Antibody changes against an FG-GAP repeat protein

The target is an FG-GAP repeat protein from Acidobacteriota, or possibly one domain of it.

Target sequence: MNIKRMLFLMACLLLGVPTWGGHTLTAQEQKVLQNWLAHHPEYRIATDEDCDCADDIRQMKAGWDGAWKPVPDYHPYTATGDFNGDGVEDFAVVVIERSKQENNFALVVFNGPFKSETASPAFMQSGLDLKYQGLFYGPPRPKPYRLLLGRFESDSGVVLIPHGRGYKLSD

Its site combines a helix around Q59, a loop from W64 to W68, a patch near P140 and an acidic loop from E153 to D155. The binder is an antibody Fv.

Starting design: VH: EVQLQQSGAELVKPGASVKLSCKASGYTFTDYSMHWVKQRPGRGLEWIGRIKTDDDLIKYNEKFKSKATLTVDKPSSTAYMQLSSLTSEDSAVYYCARTATPDVPGLGYWGQGTTLTVSS VL: QAVVTQESALTTSPGETVTLTCRSSTGNLGLVPGVNWVQEKPDHLFTGLIGGTDIRFPGVPARFSGSLIGNKAALTITGAQTEDEAIYFCALILIPRYVFGGGTKLTVL

The two are predicted to dock like this:
């Protein structure tokens, strides 16, 4: 873990910033992603428009009830957080396989710390159909927090469960 | 003391519309969303929708999206639900409800209910 | 769409411990923000008891507790009292959406 990330985590705790993660990559995380994409030209980053879930995104950003606060940086296809419970921030993105018209989404997860731009994914699952679905992490869902991939406002979905140095999808 | 006071019973004819009210007191109205719930005898409870009282952002249960219209009047701390094109299936008790606390999800405070009877 | 299942009726006696259950037949309760338990007493008197699966709301007696084991949420009344005779609904909290079960009629004899 580098000194910059340790100081960032300490600063977040001191300022009362939630340690749950978010939906915006840090500069270092973005560099890791861009390096990976440079070596995998068959993929592009999925965008909010690929979700076809604009109303759901608006609702997430606005918030709902007292227990669920606005998530102004919500994007369905990016998540950060401590997905494996080791106290270090990880990140996930969704990418799209350029050559396919259907089932062309892939979930890619990178475990921190990010010492260099050459990190390899800890998890990847391709062949997905993720229209109307998004990534979720943290409150209002209960601890222990896990990365969830699912439909909005639903009890249907899959959780990434730590397994070895990577993850497996829940049943 | 949090209170949700609902309007009185309604007897209406099929095809008409009705507007039900829920007057809130004992808290800052714009700090909490208002939820609406339908209860038919022997059929349990159905969530109709929620309106954010600060910015009027609404989410409906798809089943009720063409049936119910949620609104609020901030000065009077009152939420409304209009039900349109009434049929006998709309005969029910309707409740407004609010979350119990700012930090824990779940409906805690409920109005006394408004009985709607749609007679042929 | 989730289907929430509860016992239709249960009978207990004053002082006994009774457990009401709630499950989703098509989904996973571990994936939702929580389960909400509400009590209906005669003439449509609704009161929330528990939110977030296991958090008692202010003013709710300590004999009420909530839990989740596997894909089954539970409302436990430790030392049931005659005034606990009511209908108990659970709901999946899907923020802002709620999905209610059919309710459990609890009789205290």
């Amino acid at each position: 873990m580098n000194i910059k990330r340790m100081l960032f985590l300490m600063a977040c705790l001191l300022l009362g910033v939630p340690t749950w993660g978010g939906h915006t990559l840090t500069a270092q995380e973005q560099k890791v992603l861009q390096n990976w994409l440079a070596h995998h030209p068959e993929y592009r980053i999925a965008t909010d428009e690929d979700c076809d879930c604009a109303d759901d995104i608006r609702q997430m950003k606005a918030g709902w009830d007292g227990a669920w606060k606005p998530v102004p940086d919500y994007h369905p296809y990016t998540a950060t957080g401590d997905f494996n419970g080791d106290g270090v921030e990880d990140f996930a993105v969704v990418v799209i396989e350029r050559s396919k018209q259907e089932n062309n989404f892939a979930l890619v997860v990178f475990n921190g710390p990010f010492k260099s731009e050459t990190a390899s994914p800890a998890f990847m699952q391709s062949g997905l159909d993720l229209k109307y679905q998004g990534l979720f992490y943290g409150p209002p869902r209960p601890k222990p927090y896990r990365l969830l991939l699912g439909r909005f406002e639903s009890d249907s979905g899959v959780v990434l469960i730590p397994h070895g140095r990577g993850y497996k999808l829940s049943d | 003391e949090v209170q949700l006071q609902q309007s009185g019973a309604e007897l209406v004819k099929p095809g008409a519309s009705v507007k039900l009210s829920c007057k809130a007191s004992g808290y800052t109205f714009t700090d909490y969303s208002m939820h609406w719930v339908k209860q038919r005898p022997g059929r349990g409870l159905e969530w109709i929708g929620r309106i954010k009282t600060d910015d009027d952002l609404i989410k409906y249960n798809e089943k009720f999206k063409s049936k119910a219209t949620l609104t609020v009047d901030k000065p009077s701390s009152t939420a409304y639900m209009q039900l349109s094109s009434l049929t006998s299936e709309d005969s029910a008790v309707y409740y407004c409800a609010r979350t119990a606390t700012p930090d824990v999800p779940g409906l805690g405070y409920w109005g006394q209910g408004t009985t709607l009877t749609v007679s042929s | 769409q989730a289907v929430v299942t509860q016992e239709s009726a249960l009978t207990t006696s004053p002082g006994e411990t009774v457990t009401l259950t709630c499950r989703s037949s098509t989904g996973n309760l571990g994936l939702v923000p929580g389960v909400n338990w509400v009590q209906e007493k005669p003439d449509h008197l609704f009161t929330g008891l528990i939110g977030g699966t296991d958090i008692r709301f202010p003013g709710v007696p300590a004999r009420f507790s909530g839990s989740l084991i596997g894909n089954k949420a539970a409302l436990t009344i430790t030392g049931a009292q005659t005034e606990d005779e009511a209908i108990y609904f659970c709901a999946l909290i899907l923020i802002p959406r709620y999905v209610f079960g059919g309710g459990t009629k609890l009789t205290v004899l």

Binder residues are marked HC (heavy chain) or LC (light chain) and numbered sequentially along each chain; unmarked residues are the target's. All structures and outcomes are computed, and none has been confirmed by experiment. Each trial modifies the reference, the best design so far.

Trial 1. Problem: HC L57 rests on R58 and Q59, HC K59 forms salt bridges with D56 and E153, and HC P105 lies against A67. What does HC L57V/K59N/P105V do? Solution: It is expected to reduce affinity sharply, and no reliable binding mode emerges. Losing the lysine's charge may contribute, though no change is isolated.

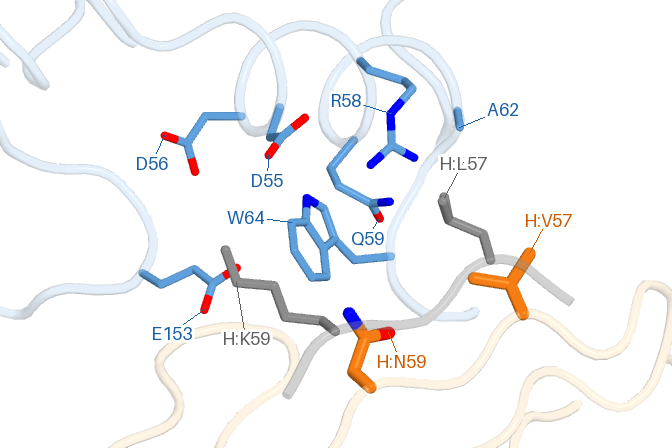
HC K59N/L57V near D56, Q59 and E153, with old side chains gray, new ones orange and target residues blue. These views use one predicted model apiece and draw its polar contacts as dashes; only those that persist from model to model count as bonds in the text.

Trial 2. Problem: HC L57 and HC K59 face the helix, HC V104 grazes A67, and LC T26 grazes S156. How does HC L57Q/K59F/V104F with LC T26L fare? Solution: The calculation strongly disfavors it and cannot place it with confidence. Phenylalanine cannot replace the salt bridges, which is one possible cause.

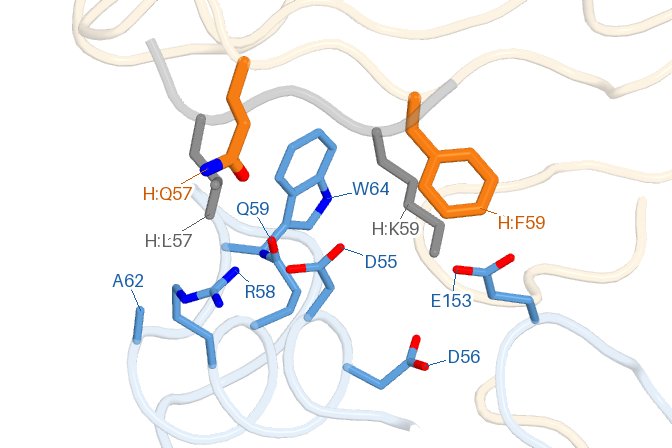
HC K59F/L57Q near D56, R58, Q59 and E153.

Trial 3. Problem: HC K59 pairs with D56 and E153, HC T99 touches D65, and HC P105 touches A67. What follows from HC K59N/T99K/P105S? Solution: This is a far poorer predicted binder, with an uncertain pose. All three variants so far remove the charge of HC K59, which is suggestive but not conclusive.

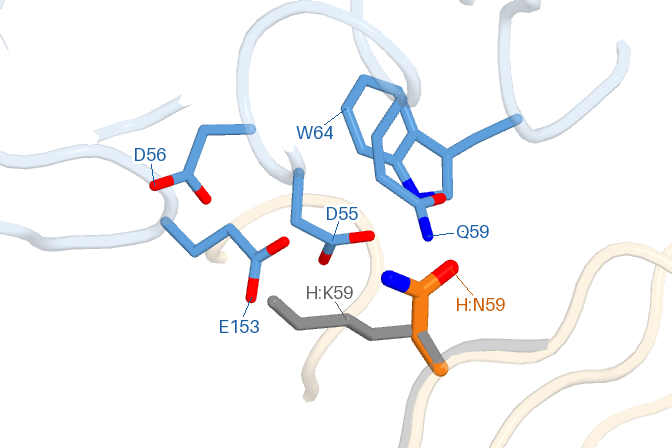
HC K59N near D55, D56 and E153.

Trial 4. Problem: HC R50 hydrogen-bonds to Q59, beside HC L57. LC N28 bonds to the D155 backbone, and LC L94 lies along E153 to D155. What about HC R50L/L57F with LC N28L/L94F? Solution: The modelled interface deteriorates badly, leaving no trustworthy pose. Leucine cannot make arginine's side-chain bond, but any of the changes could be responsible.

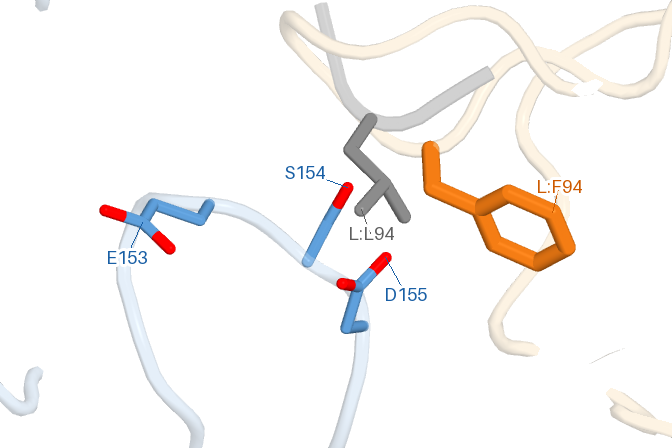
LC L94F beside E153, S154 and D155.

Trial 5. Problem: HC D103 skims A67, LC L31 contacts R141, L148 and G157, and LC V32 meets D155. What is the effect of HC D103E with LC L31V/V32Y? Solution: It is expected to hurt greatly, and the placement is unreliable. Shrinking one packed residue while enlarging its neighbor may spoil the fit of CDR-L1.

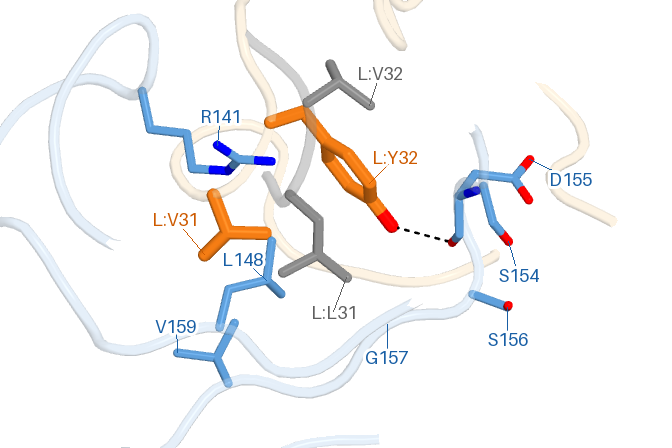
LC L31V/V32Y near R141, L148, D155 and G157.

Trial 6. Problem: HC K52 brushes A62 and G63, the HC I58 backbone bonds to Q59, HC T99 touches D65, and LC P33 touches P140. How does HC K52Q/I58E/T99P with LC P33V compare? Solution: The calculation heavily disfavors it and finds no convincing pose. Moving prolines could reshape the loops, but there are no dependable contacts to judge by.

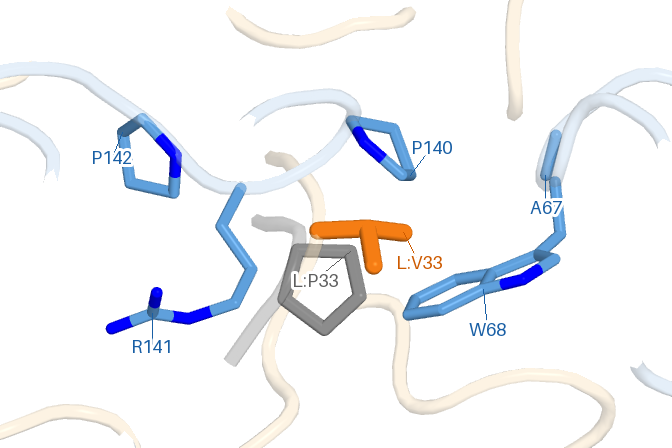
LC P33V near W68, P140 and R141.

Trial 7. Problem: LC P96, in CDR-L3, sits against W64 and E153. What does LC P96L do? Solution: It is expected to enhance affinity greatly and becomes the reference. Leucine contacts D56, Q59, W64 and F152, with a backbone hydrogen bond to F152, while LC I95 gains F136 and F152. The longer nonpolar side chain probably fills an aromatic pocket, and replacing proline also frees a backbone NH.

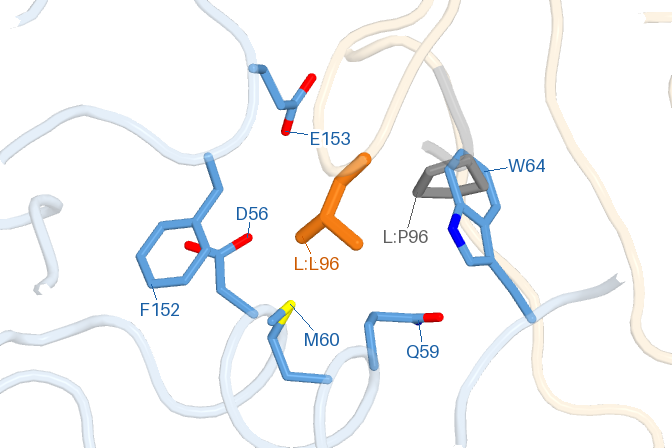
LC P96L among D56, Q59, W64 and F152.

Trial 8. Problem: HC V104 grazes A67, while LC L29 and LC G30 make no lasting contact. What comes of HC V104I with LC L29W/G30Y? Solution: The result is a poorer predicted binder. The tyrosine reaches R141, R146 and V159, but the tryptophan finds no partner, and LC N28 and LC V32 lose their hold on D155. Two adjacent bulky additions may displace the loop.

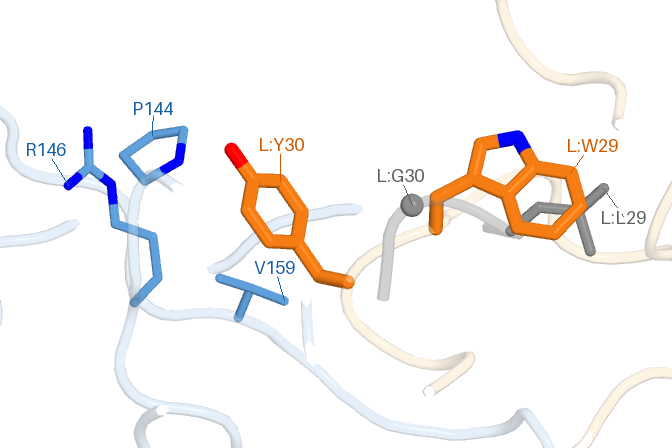
LC G30Y/L29W near P144, R146 and V159.

Trial 9. Problem: HC S33 skims D65, HC P105 covers A67 and W68, and LC I93 touches W68. How does HC S33N/P105G with LC I93V fare? Solution: Predicted affinity is essentially unchanged, so the reference stays. The smaller residues only brush the W64 loop, but new bonds from the backbones of LC L94 and LC I95 to W64 and E153 may compensate.

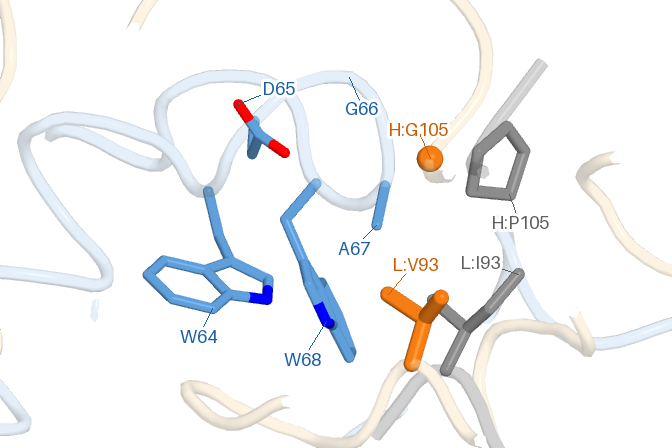
HC P105G and LC I93V along W64 to W68.

Trial 10. Problem: HC V104 grazes A67, LC G30 has no steady partner, and LC P33 rests on P140. What about HC V104I with LC G30Y/P33L? Solution: The modelled interface improves, and all three changes carry forward. The tyrosine lies on V159 and S170, its backbone bonding to R141 and D155. The leucine reaches W20 as well as P140, while the isoleucine only skims G66. Given trial 8, the tyrosine's value seems to depend on its neighbors.

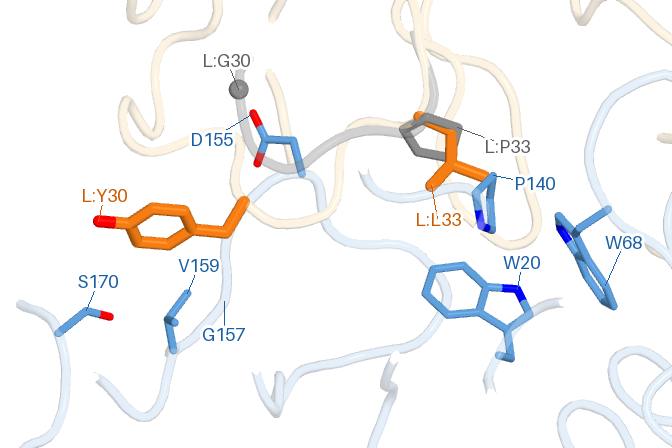
LC G30Y/P33L near W20, P140, D155, V159 and S170.

Trial 11. Problem: LC L96 nestles among D56, Q59, W64, W68 and F152. What does LC L96K do? Solution: It is expected to hurt severely. Lysine forms a salt bridge with D56 and touches E153 but gives up the aromatic contacts, and CDR-H2 loses contacts with Q59 and A62. An ion pair apparently cannot replace nonpolar packing here.

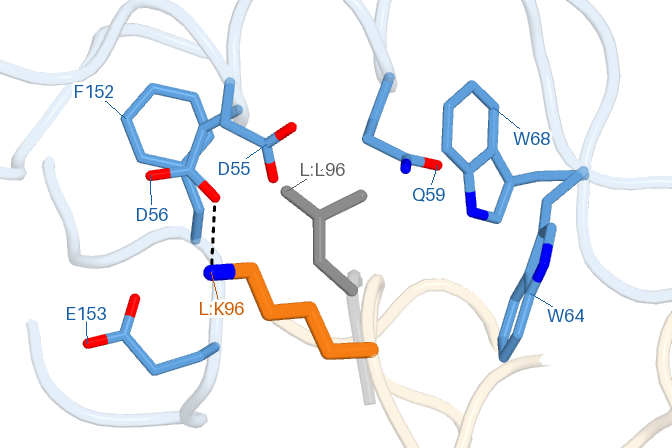
LC L96K among D56, W64, W68, F152 and E153.

Trial 12. Problem: LC L94 lies against S154 and D155. What follows from LC L94H? Solution: It is strongly disfavored by the calculation. Histidine keeps both contacts and adds hydrogen bonds to their backbone, yet LC L29 loses its backbone bond to D155. The local contacts do not explain so large a drop; the rigid ring may disturb nearby loops.

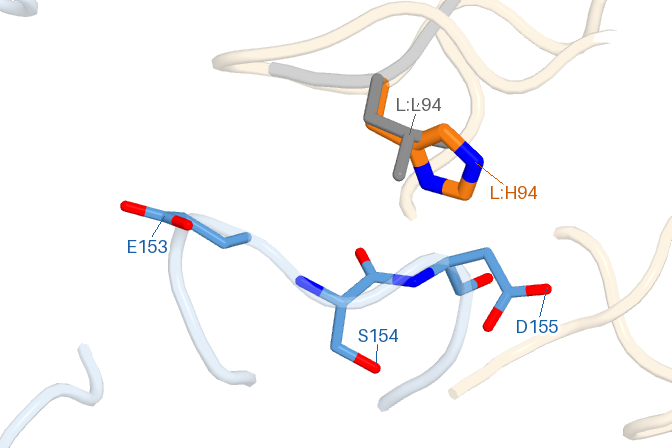
LC L94H beside E153, S154 and D155.

Trial 13. Problem: LC N28 engages S156 and G157, LC L94 covers S154 and D155, and LC L96 sits in the aromatic pocket. How does LC N28R/L94I/L96A compare? Solution: It is expected to reduce affinity. Arginine turns to D171, isoleucine retains the leucine's contacts, and alanine touches only Q59. The vacated pocket is a likely cause, though it is not tested alone.

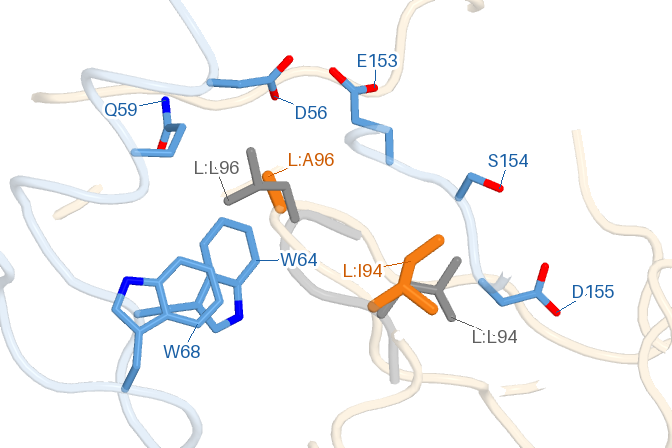
LC L96A/L94I near Q59, W64, W68 and D155.

Trial 14. Problem: HC T53 has no steady contact, HC T99 hydrogen-bonds to D65, LC L29 holds D155, and LC I95 touches W20, M60, W68 and F136. What does HC T53V/T99V with LC L29W/I95V do? Solution: It gives a better predicted binder and the new reference. HC V53 still makes no contact, HC V99 rests on D65, LC W29 adds a hydrogen bond to D155, and LC V95 settles on M60, F136 and F152. Unlike in trial 8, the tryptophan has a partner, perhaps because the loop now sits differently. No single change can be credited.

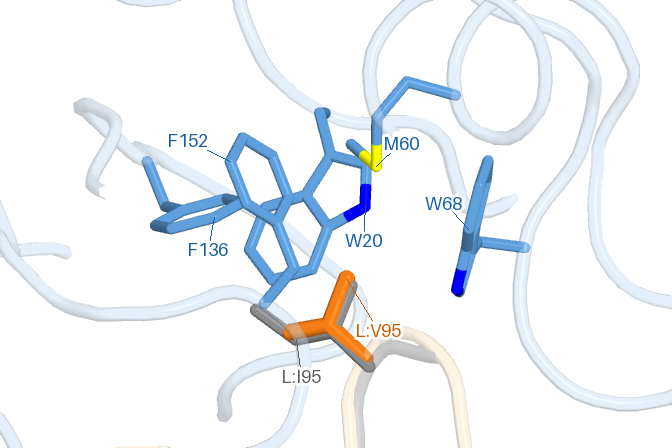
LC I95V among W20, M60, W68, F136 and F152.

Trial 15. Problem: HC Y32 and HC T101 graze D65 and G66 respectively, HC L57 touches Q59, and LC Y30 covers G157, V159 and S170. What about HC Y32F/L57Y/T101I with LC Y30R? Solution: The modelled interface deteriorates. HC Y57 spreads onto R58 and A62, and LC R30 hydrogen-bonds to G157 and S170. HC F32 still skims D65, but HC I101 loses contact, HC H35 leaves W64, and HC I104 loses a backbone bond to G66. A looser grip on that loop may outweigh the gains.

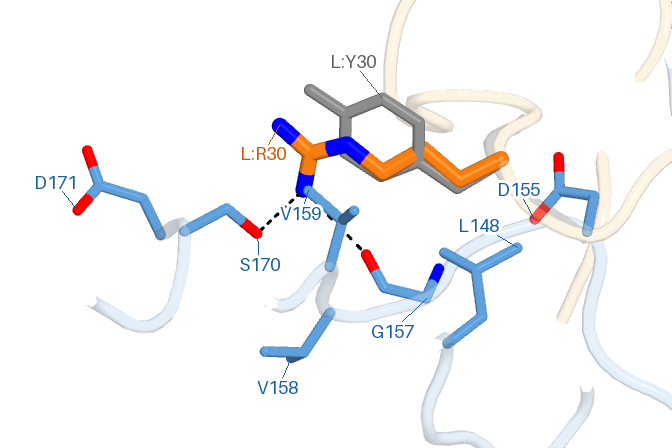
LC Y30R near D155, G157, V159 and S170.

Trial 16. Problem: HC K59 forms salt bridges with D55, D56 and E153 and leans on Q59 and W64. What does HC K59R do? Solution: The calculation finds little difference, and the lysine stays. Arginine reproduces these contacts, suggesting that either long, positive side chain serves.

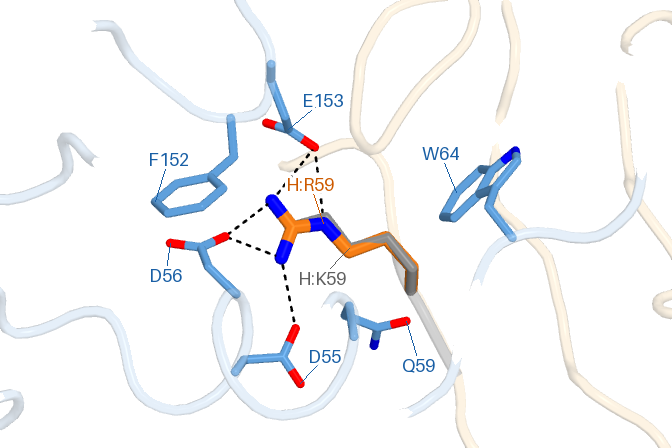
HC K59R among D55, D56, W64 and E153.

The best design comes from trial 14 and carries HC T53V/T99V/V104I and LC L29W/G30Y/P33L/I95V/P96L. It is a far better predicted binder than the start, with a confidently modelled interface.

Final design: VH: EVQLQQSGAELVKPGASVKLSCKASGYTFTDYSMHWVKQRPGRGLEWIGRIKVDDDLIKYNEKFKSKATLTVDKPSSTAYMQLSSLTSEDSAVYYCARVATPDIPGLGYWGQGTTLTVSS VL: QAVVTQESALTTSPGETVTLTCRSSTGNWYLVLGVNWVQEKPDHLFTGLIGGTDIRFPGVPARFSGSLIGNKAALTITGAQTEDEAIYFCALILVLRYVFGGGTKLTVL

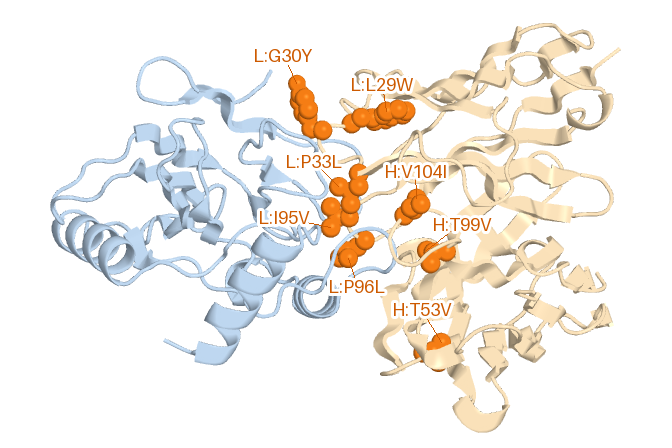
The final complex, with the target pale blue, the binder pale orange and side chains that differ from the start as orange spheres.

The predictions most clearly favor leucine at LC 96, against W64, W68 and F152, and prefer leucine to histidine at LC 94. They accept lysine or arginine at HC 59, facing D55, D56 and E153, while HC R50 holds Q59. With evidence only from combined changes, they favor aromatics at LC 29 and LC 30, whose backbones grip D155, and aliphatic residues at LC 33 and LC 95, toward P140 and F136 respectively. They argue against a charged or small residue at LC 96 and, less certainly, against neutralizing HC 59. Extra hydrogen bonds or salt bridges are not favored when they cost existing packing or backbone contacts.